# Side-chain swaps in a minibinder against a DUF4440 protein

## The starting interface

The starting design was a three-helix minibinder of 63 residues, modelled against a DUF4440 domain-containing protein from Actinomycetes.

Target sequence: MTTDRTDAPDAVAAEFFDRYRQALLDRDEAAVADLYAVPALILFPGQSLPVTSRTQTEQFFGSSWSQYEGVTGMTSDVRVVAATAHSVWADVTWHHDGPGEGTERFVYQLVRTDDGWRIAVLTPMDV

Starting design: MSAEEALRIGREIMRDIREYKASKGGSLTQEEFDELFRYLIRKYGRYFPRLKIAWVLFFLVNE

The predicted pose of the binder on its target:
């Protein structure tokens, strides 16, 4: 008997972004890379960046921890905007604690895989 | 910020990255990467989130 576990999308997103938050605070690029799909697509105005290997994601975070310099805490406001059994679209606002407090807002598409949920699309929503 | 303004600033970011990379002979040490990143955040951080600037920088440095 195959149990089709369709977790509530709000619970999926909340659990996922808590894991992501913790991996970022820990500066653990391997843990972060586990939370991204391959491939993934990073969408910005005028630029689409295809992530084609786990190594790219791990190296990106490993070389770019300076983006979080001084950040001692993070919280997120997570809002699911659309979902299916295998896809959750979440509007997330990050609040950074520490010097230069600020916010960053993105929409993420999470895709369900055999090994859990992964970010497949990320785009900024700075409005 | 309008779509046109976002595209223009994005092109400026890419230009700054390429010019800095060229001035260093086509590759960056981690220290040089961090220096450029801090500069880009200071100059452009009010327009784009740090994560966007970081990804653009990473891709262009490694292109």
């Amino acid at each position: 008997m195959t149990t089709d576990r369709t977790d509530a999308p709000d619970a999926v997103a909340a659990e996922f972004f808590d894991r992501y938050r913790q991996a970022l605070l820990d500066r653990d690029e391997a843990a972060v890379a586990d939370l991204y799909a391959v491939p993934a697509l990073i969408l910005f105005p005028g630029q689409s960046l295809p992530v084609t290997s786990r190594t790219q994601t791990e190296q990106f975070f490993g070389s770019s921890w300076s983006q979080y310099e001084g950040v001692t805490g993070m919280t997120s406001d997570v809002r699911v905007v659309a979902a299916t059994a295998h896809s959750v679209w979440a509007d997330v606002t990050w609040h950074h604690d520490g010097p230069g407090e600020g916010t960053e807002r993105f929409v993420y598409q999470l895709v369900r895989t055999d090994d859990g949920w992964r970010i497949a699309v990320l785009t900024p929503m700075d409005v | 910020m309008s779509a046109e303004e976002a595209l223009r600033i994005g092109r400026e970011i890419m230009r700054d990255i390429r010019e800095y990379k060229a001035s260093k002979g086509g590759s960056l040490t981690q220290e040089e990467f961090d220096e450029l990143f801090r500069y880009l955040i200071r100059k452009y951080g009010r327009y784009f989130p740090r994560l966007k600037i970081a990804w653009v920088l990473f891709f262009l440095v490694n292109e």

All structures and changes in binding described here were computed, not measured.

Binder helix 3 laid Leu51, Ala54, Trp55, Phe58 and Phe59 across a largely hydrophobic surface around target Phe60. At the start of that helix, binder Arg50 made hydrogen bonds to the target. Helix 1 rested against target Pro45 and Gln47, while helix 2 met a polar stretch comprising target Ser63, Ser66 and Gln67.

## Helix 3 and its flanking helices

The Phe59Asn design was predicted to bind the target worse than the starting design. On helix 3, binder Phe59 had lain against target Leu49 and Pro50. The variant could not be placed reliably, but a small polar amide is plausibly a poor substitute for a ring beside these nonpolar residues.

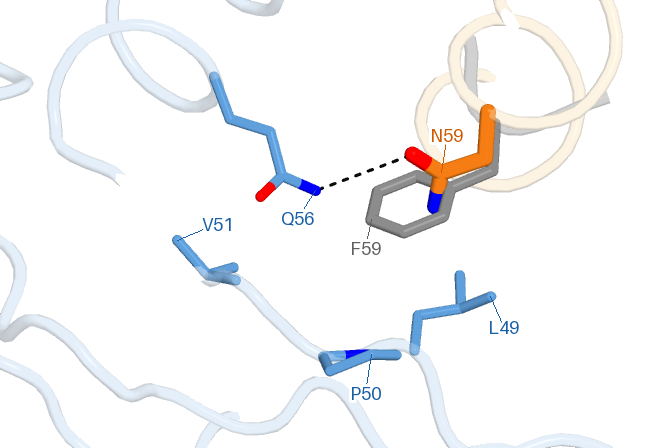
Phe59Asn, with the old side chain in gray, the new one in orange and target Leu49, Pro50, Val51 and Gln56 in blue. Each close-up shows one of several predicted models, with close polar atoms joined by dashes; only those that persist from model to model count as bonds in the text.

Introducing Met14Ala and Phe58Met together gave a large decline in predicted binding. Binder Met14, on helix 1, had touched target Gln47, and binder Phe58, on helix 3, had covered target Gln59 and Phe60. No dependable model of the complex emerged. Both swaps may have removed packing surface, and their effects could not be separated.

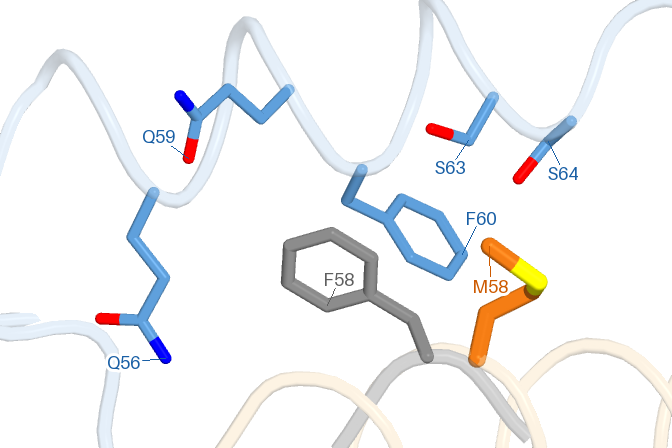
Phe58Met near target Gln56, Gln59 and Phe60.

In terms of computed binding, Phe33Asn with Phe37Leu made the binder far inferior to the starting design. On helix 2, binder Phe33 had only grazed target Ser63 and Ser64, whereas binder Phe37 had leaned on target Ser66 and Gln67. The variant's placement was uncertain, and this design alone could not show which swap was responsible.

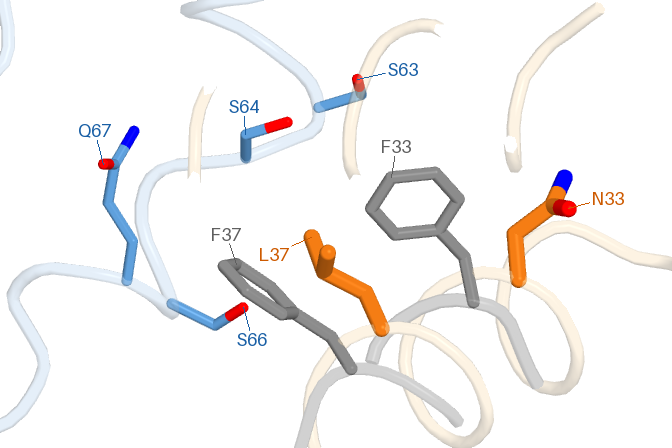
Phe33Asn and Phe37Leu, laid onto the earlier design's pose, with target Ser63, Ser64, Ser66 and Gln67.

For Ala54His, predicted binding to the target was lower. The methyl group of binder Ala54, on helix 3, had sat against target Phe60. An imidazole ring may be too bulky or polar for that spot, although there was no reliable structure in which to check this.

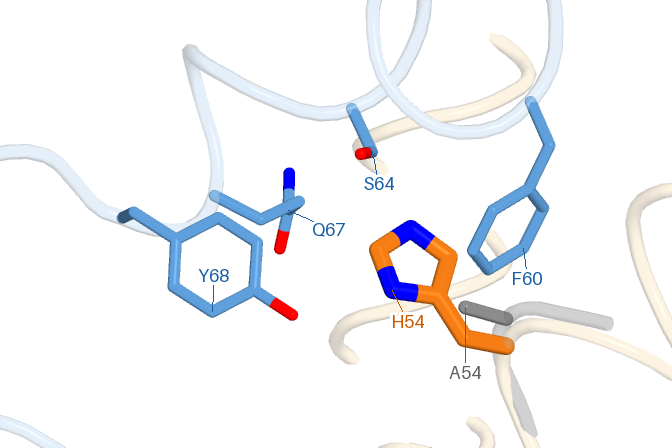
Ala54His beside target Phe60, Ser64, Gln67 and Tyr68.

The Arg50Met design was expected to bind the target worse. Binder Arg50 had formed hydrogen bonds with target His96 and the backbone of target Gln67, and another through its own backbone with target Glu104. Methionine keeps a long side chain but lacks arginine's hydrogen-bond donors, a likely cost, though its own contacts could not be established.

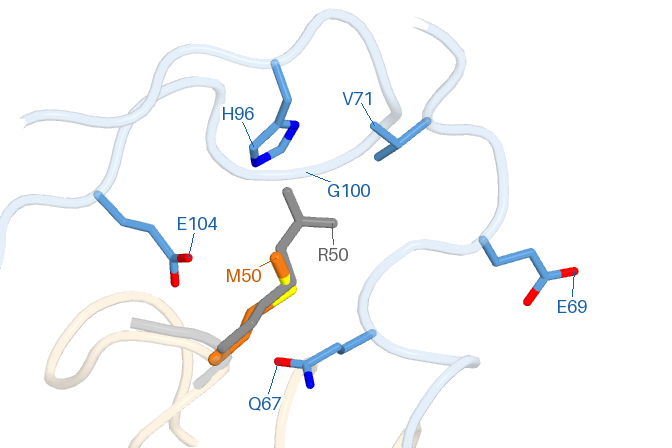
Arg50Met among target Gln67, His96, Gly100 and Glu104.

Introducing Phe37Leu alone gave a large improvement in predicted binding, and this became the best design so far. Leucine kept the contact with target Gln67 and exchanged target Ser66 for Ser64. Along helix 2, binder Phe33, Asp34 and Ile41 gained packing against target Ser64, Ser66 and Gln67, respectively, suggesting that the smaller side chain let the helix settle closer. The earlier paired loss therefore pointed to Phe33Asn, at least in the presence of this leucine.

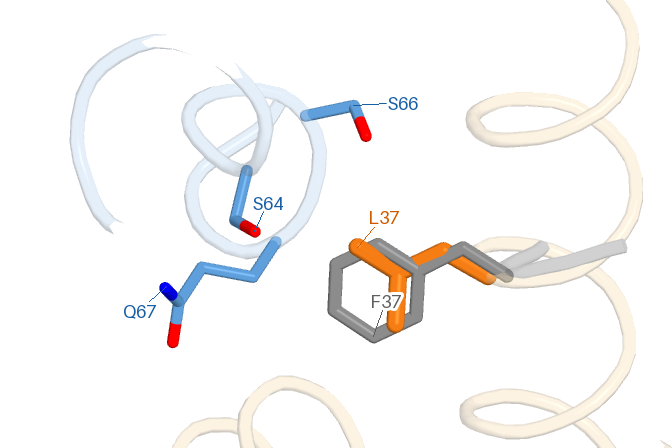
Phe37Leu facing target Ser64, Ser66 and Gln67.

## The loop and the start of helix 3

In terms of modelled binding, Ala6Phe with Pro49Arg left the binder far inferior to the best design so far. On helix 1, binder Phe6 retained alanine's contact with target Pro45 and also reached target Val127. In the loop, binder Pro49 had nestled against target Glu104, Phe106 and Pro124. Arginine kept only the first, adding a salt bridge to target Asp126 and a hydrogen bond to its backbone.

Nearby, binder Arg50 lost a hydrogen bond to the backbone of target Gly100, and binder Leu51 parted from target Phe61. The new charge pair may not have repaid the disturbed packing, but neither swap was tested alone.

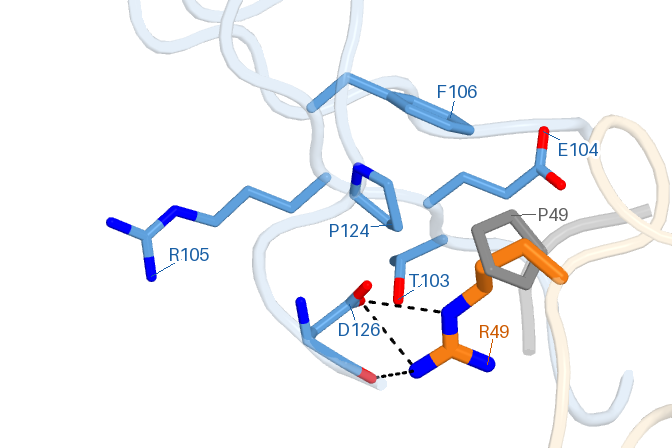
Pro49Arg near target Glu104, Phe106, Pro124 and Asp126.

For Leu51Gln, predicted binding was higher, and the swap was carried forward with Phe37Leu. Binder Leu51 had sat among target Phe60, Phe61, Phe106 and Leu122. Glutamine gave up the last two but hydrogen-bonded to target Tyr20 and Tyr68, while its backbone stayed bonded to target Gln67 and Glu104. Binder Trp55 and Phe58 also gained contacts with target Phe61 and Gln56, respectively. The tyrosine hydroxyls apparently allow an amide in this otherwise nonpolar pocket.

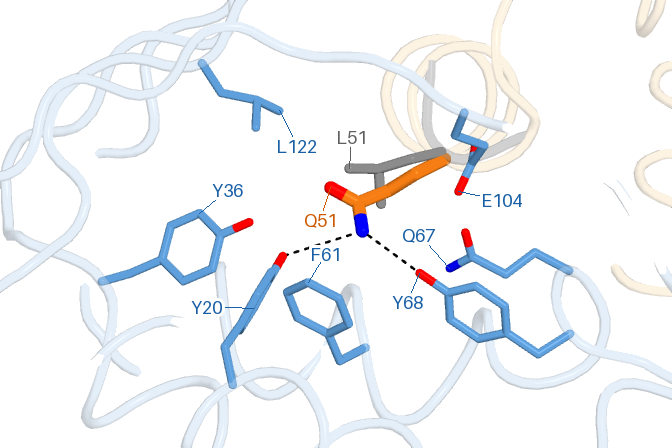
Leu51Gln surrounded by target Tyr20, Phe61, Gln67, Tyr68 and Glu104.

## The contact face of helix 3

The Trp55Val design was predicted to bind the target far worse. The indole of binder Trp55 had spanned target Ile42, Val51, Phe60 and Phe61, of which valine reached only Ile42 and Phe60. Among other shifts, binder Gln51 lost its hydrogen bond to target Tyr68. Valine was probably too small to fill this broad hydrophobic site.

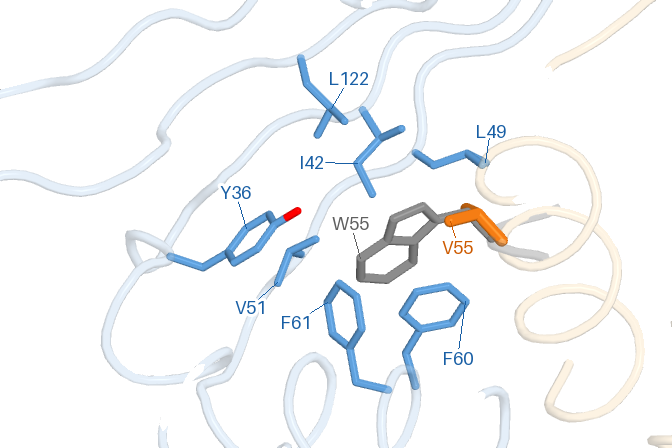
Trp55Val against target Ile42, Val51, Phe60 and Phe61.

Introducing Pro49Ser and Phe59Tyr brought a decline in computed binding. In the loop, serine hydrogen-bonded to target Glu104 but lacked proline's contacts with target Phe106 and Pro124. Tyrosine stayed on target Leu49 and Pro50 while losing target Val51 and Gln56, which phenylalanine reached in the best design so far. Each swap added polarity and shed packing, so either could have contributed.

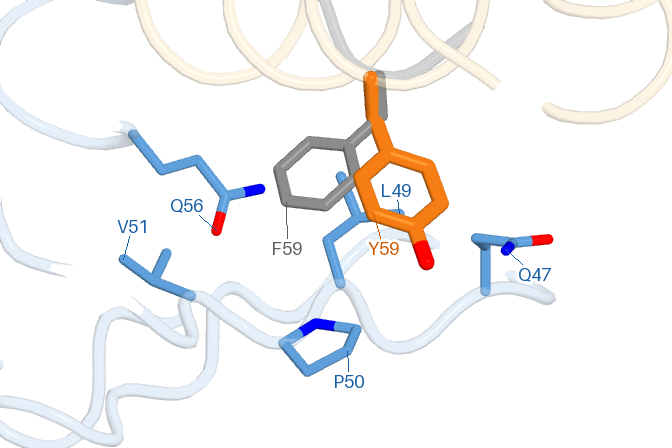
Phe59Tyr beside target Leu49, Pro50, Val51 and Gln56.

In terms of predicted binding, Arg50Gln made the binder far inferior to the best design so far. Glutamine preserved the hydrogen bonds to target Gln67 and Glu104, but lost the one to the backbone of target Gly100, along with packing against target Gln67, Tyr68 and His96. Taken with the methionine result, this suggested that the site needs both arginine's reach and its several hydrogen-bond donors.

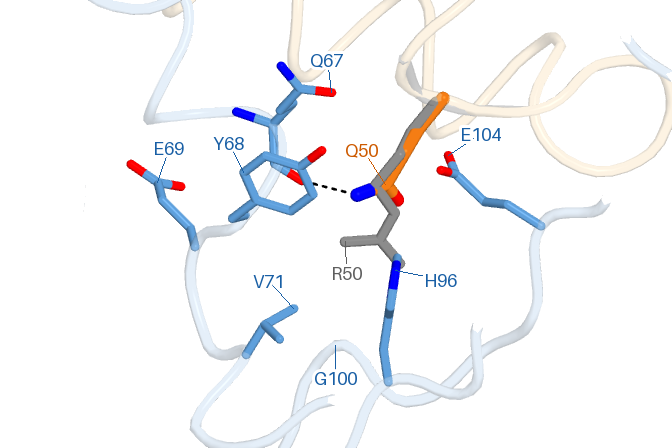
Arg50Gln among target Gln67, Tyr68, His96, Gly100 and Glu104.

For Phe58Met alone, modelled binding was much lower. The ring of binder Phe58 had covered target Gln56, Gln59 and Phe60, whereas methionine touched only the last. A flexible chain seemed unable to replace a flat ring against this target helix. The swap could also account for the earlier loss with Met14Ala, although the alanine's own effect remained unknown.

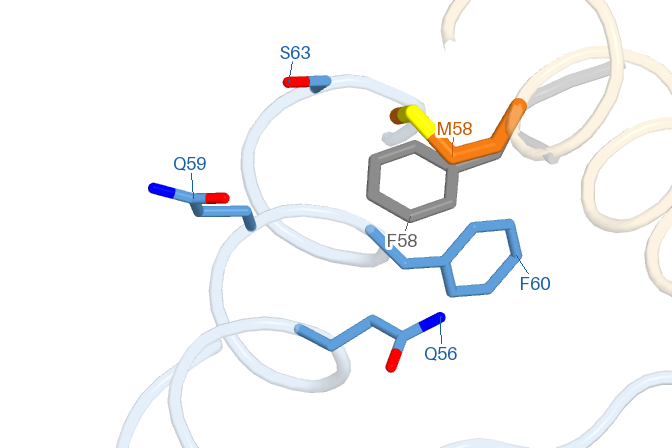
Phe58Met alongside target Gln56, Gln59, Phe60 and Ser63.

The design combining Trp55Phe and Phe59Tyr was predicted to bind far worse. Binder Phe55 kept target Ile42, Phe60 and Phe61 but traded target Val51 for Leu122. Binder Tyr59 gained a hydrogen bond to the backbone of target Pro50 and again lost target Val51 and Gln56. Keeping both positions aromatic was apparently not enough, though the loss could not be assigned to either swap.

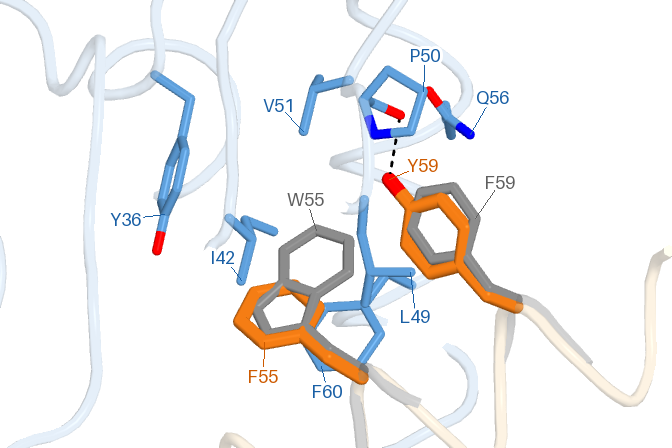
Trp55Phe and Phe59Tyr with target Ile42, Leu49, Pro50, Val51 and Phe60.

Introducing Phe58Trp produced no appreciable shift in predicted binding, and phenylalanine was retained. Tryptophan covered the same target residues, Gln56, Gln59 and Phe60, supporting the idea that an aromatic face matters here. Binder Lys52 picked up contacts with target Ile42, Phe106 and the backbone of Leu122, without evident net benefit.

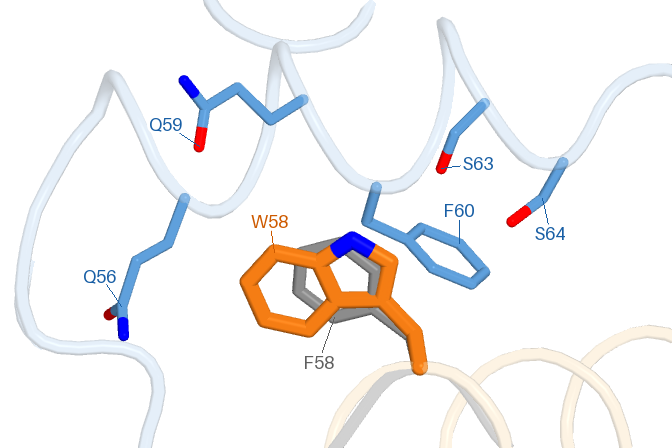
Phe58Trp over target Gln56, Gln59 and Phe60.

## The target's strands and the adjoining pocket

In terms of computed binding, Gly10Ala with Lys52Ile made the binder superior to the best design so far, and both swaps were carried forward. On helix 1, binder Gly10 had scarcely reached target Phe44, whereas alanine met both that ring and target Pro45. On helix 3, isoleucine kept lysine's contacts with target Phe44 and Pro124 and added target Phe106 and Leu122. Binder Met14 also came against target Phe44.

Adding a methyl group and replacing a charged side chain with a branched hydrocarbon would both suit this nonpolar patch, but their separate contributions were not resolved.

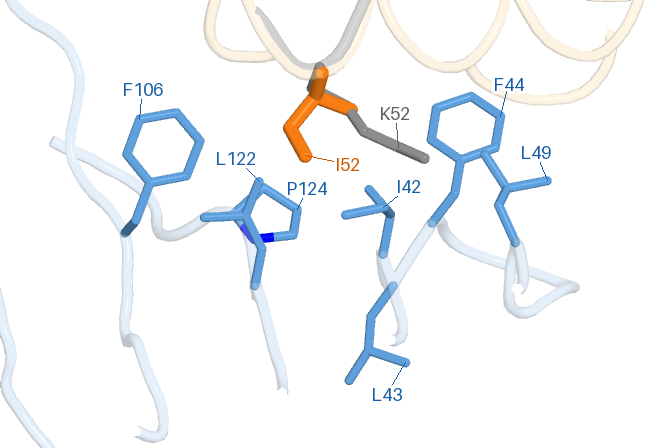
Lys52Ile facing target Phe44, Phe106, Leu122 and Pro124.

For the reversion Gln51Leu, predicted binding was about steady, and glutamine was kept. By this stage, the side chain of binder Gln51 was bonded to target Tyr20 but no longer to Tyr68. Leucine gave up that bond and regained target Phe106 and Leu122, along with a backbone hydrogen bond to target Gln67. Binder Arg50 also formed a salt bridge with target Glu104. Polar and nonpolar options seemed to balance, so glutamine's earlier advantage probably depended on its surroundings.

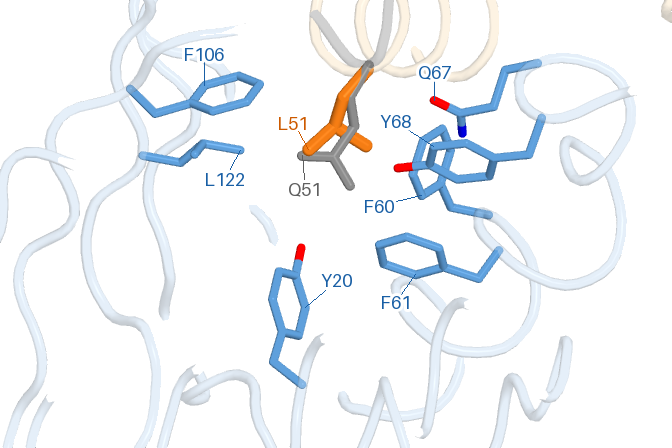
Gln51Leu among target Tyr20, Phe60, Phe61, Phe106 and Leu122.

## The interface as a whole

The best design overall carried Gly10Ala, Phe37Leu, Leu51Gln and Lys52Ile. It was predicted to bind far better than the starting design, and its interface was modelled with confidence.

Final design: MSAEEALRIAREIMRDIREYKASKGGSLTQEEFDELLRYLIRKYGRYFPRQIIAWVLFFLVNE

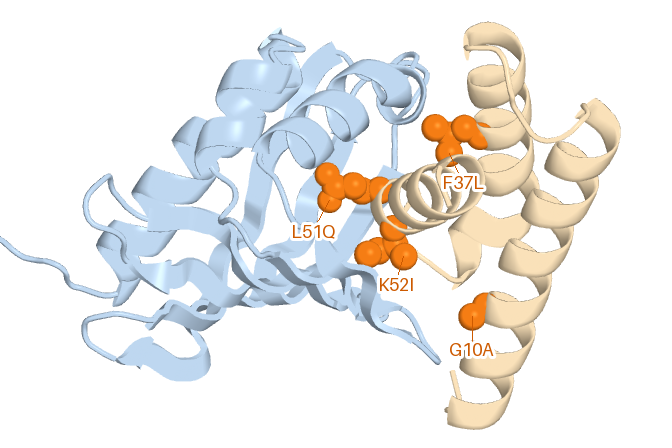
The final complex, with the target in pale blue, the binder in pale orange and the side chains that differ from the start as orange spheres.

The predictions favored a binder anchored by helix 3. Binder position 50 preferred arginine, reaching target His96 and the backbone of Gln67 and Gly100. Binder position 55 preferred tryptophan against target Ile42, Val51 and Phe60. Alongside these, the binder fared best with a small alanine at 54, phenylalanine or tryptophan at 58 and phenylalanine at 59, while position 51 accepted glutamine or leucine in the final setting.

Around that anchor, the models favored leucine at binder position 37, beside target Gln67, and the nonpolar pair of binder Ala10 and Ile52 at target Phe44. They also supported keeping binder Phe33 and Pro49, although these were replaced only in paired swaps. They argued against shortening binder Arg50, removing the aromatic rings that helix 3 presents to the target, or assuming that a new hydrogen bond or salt bridge will make up for lost packing.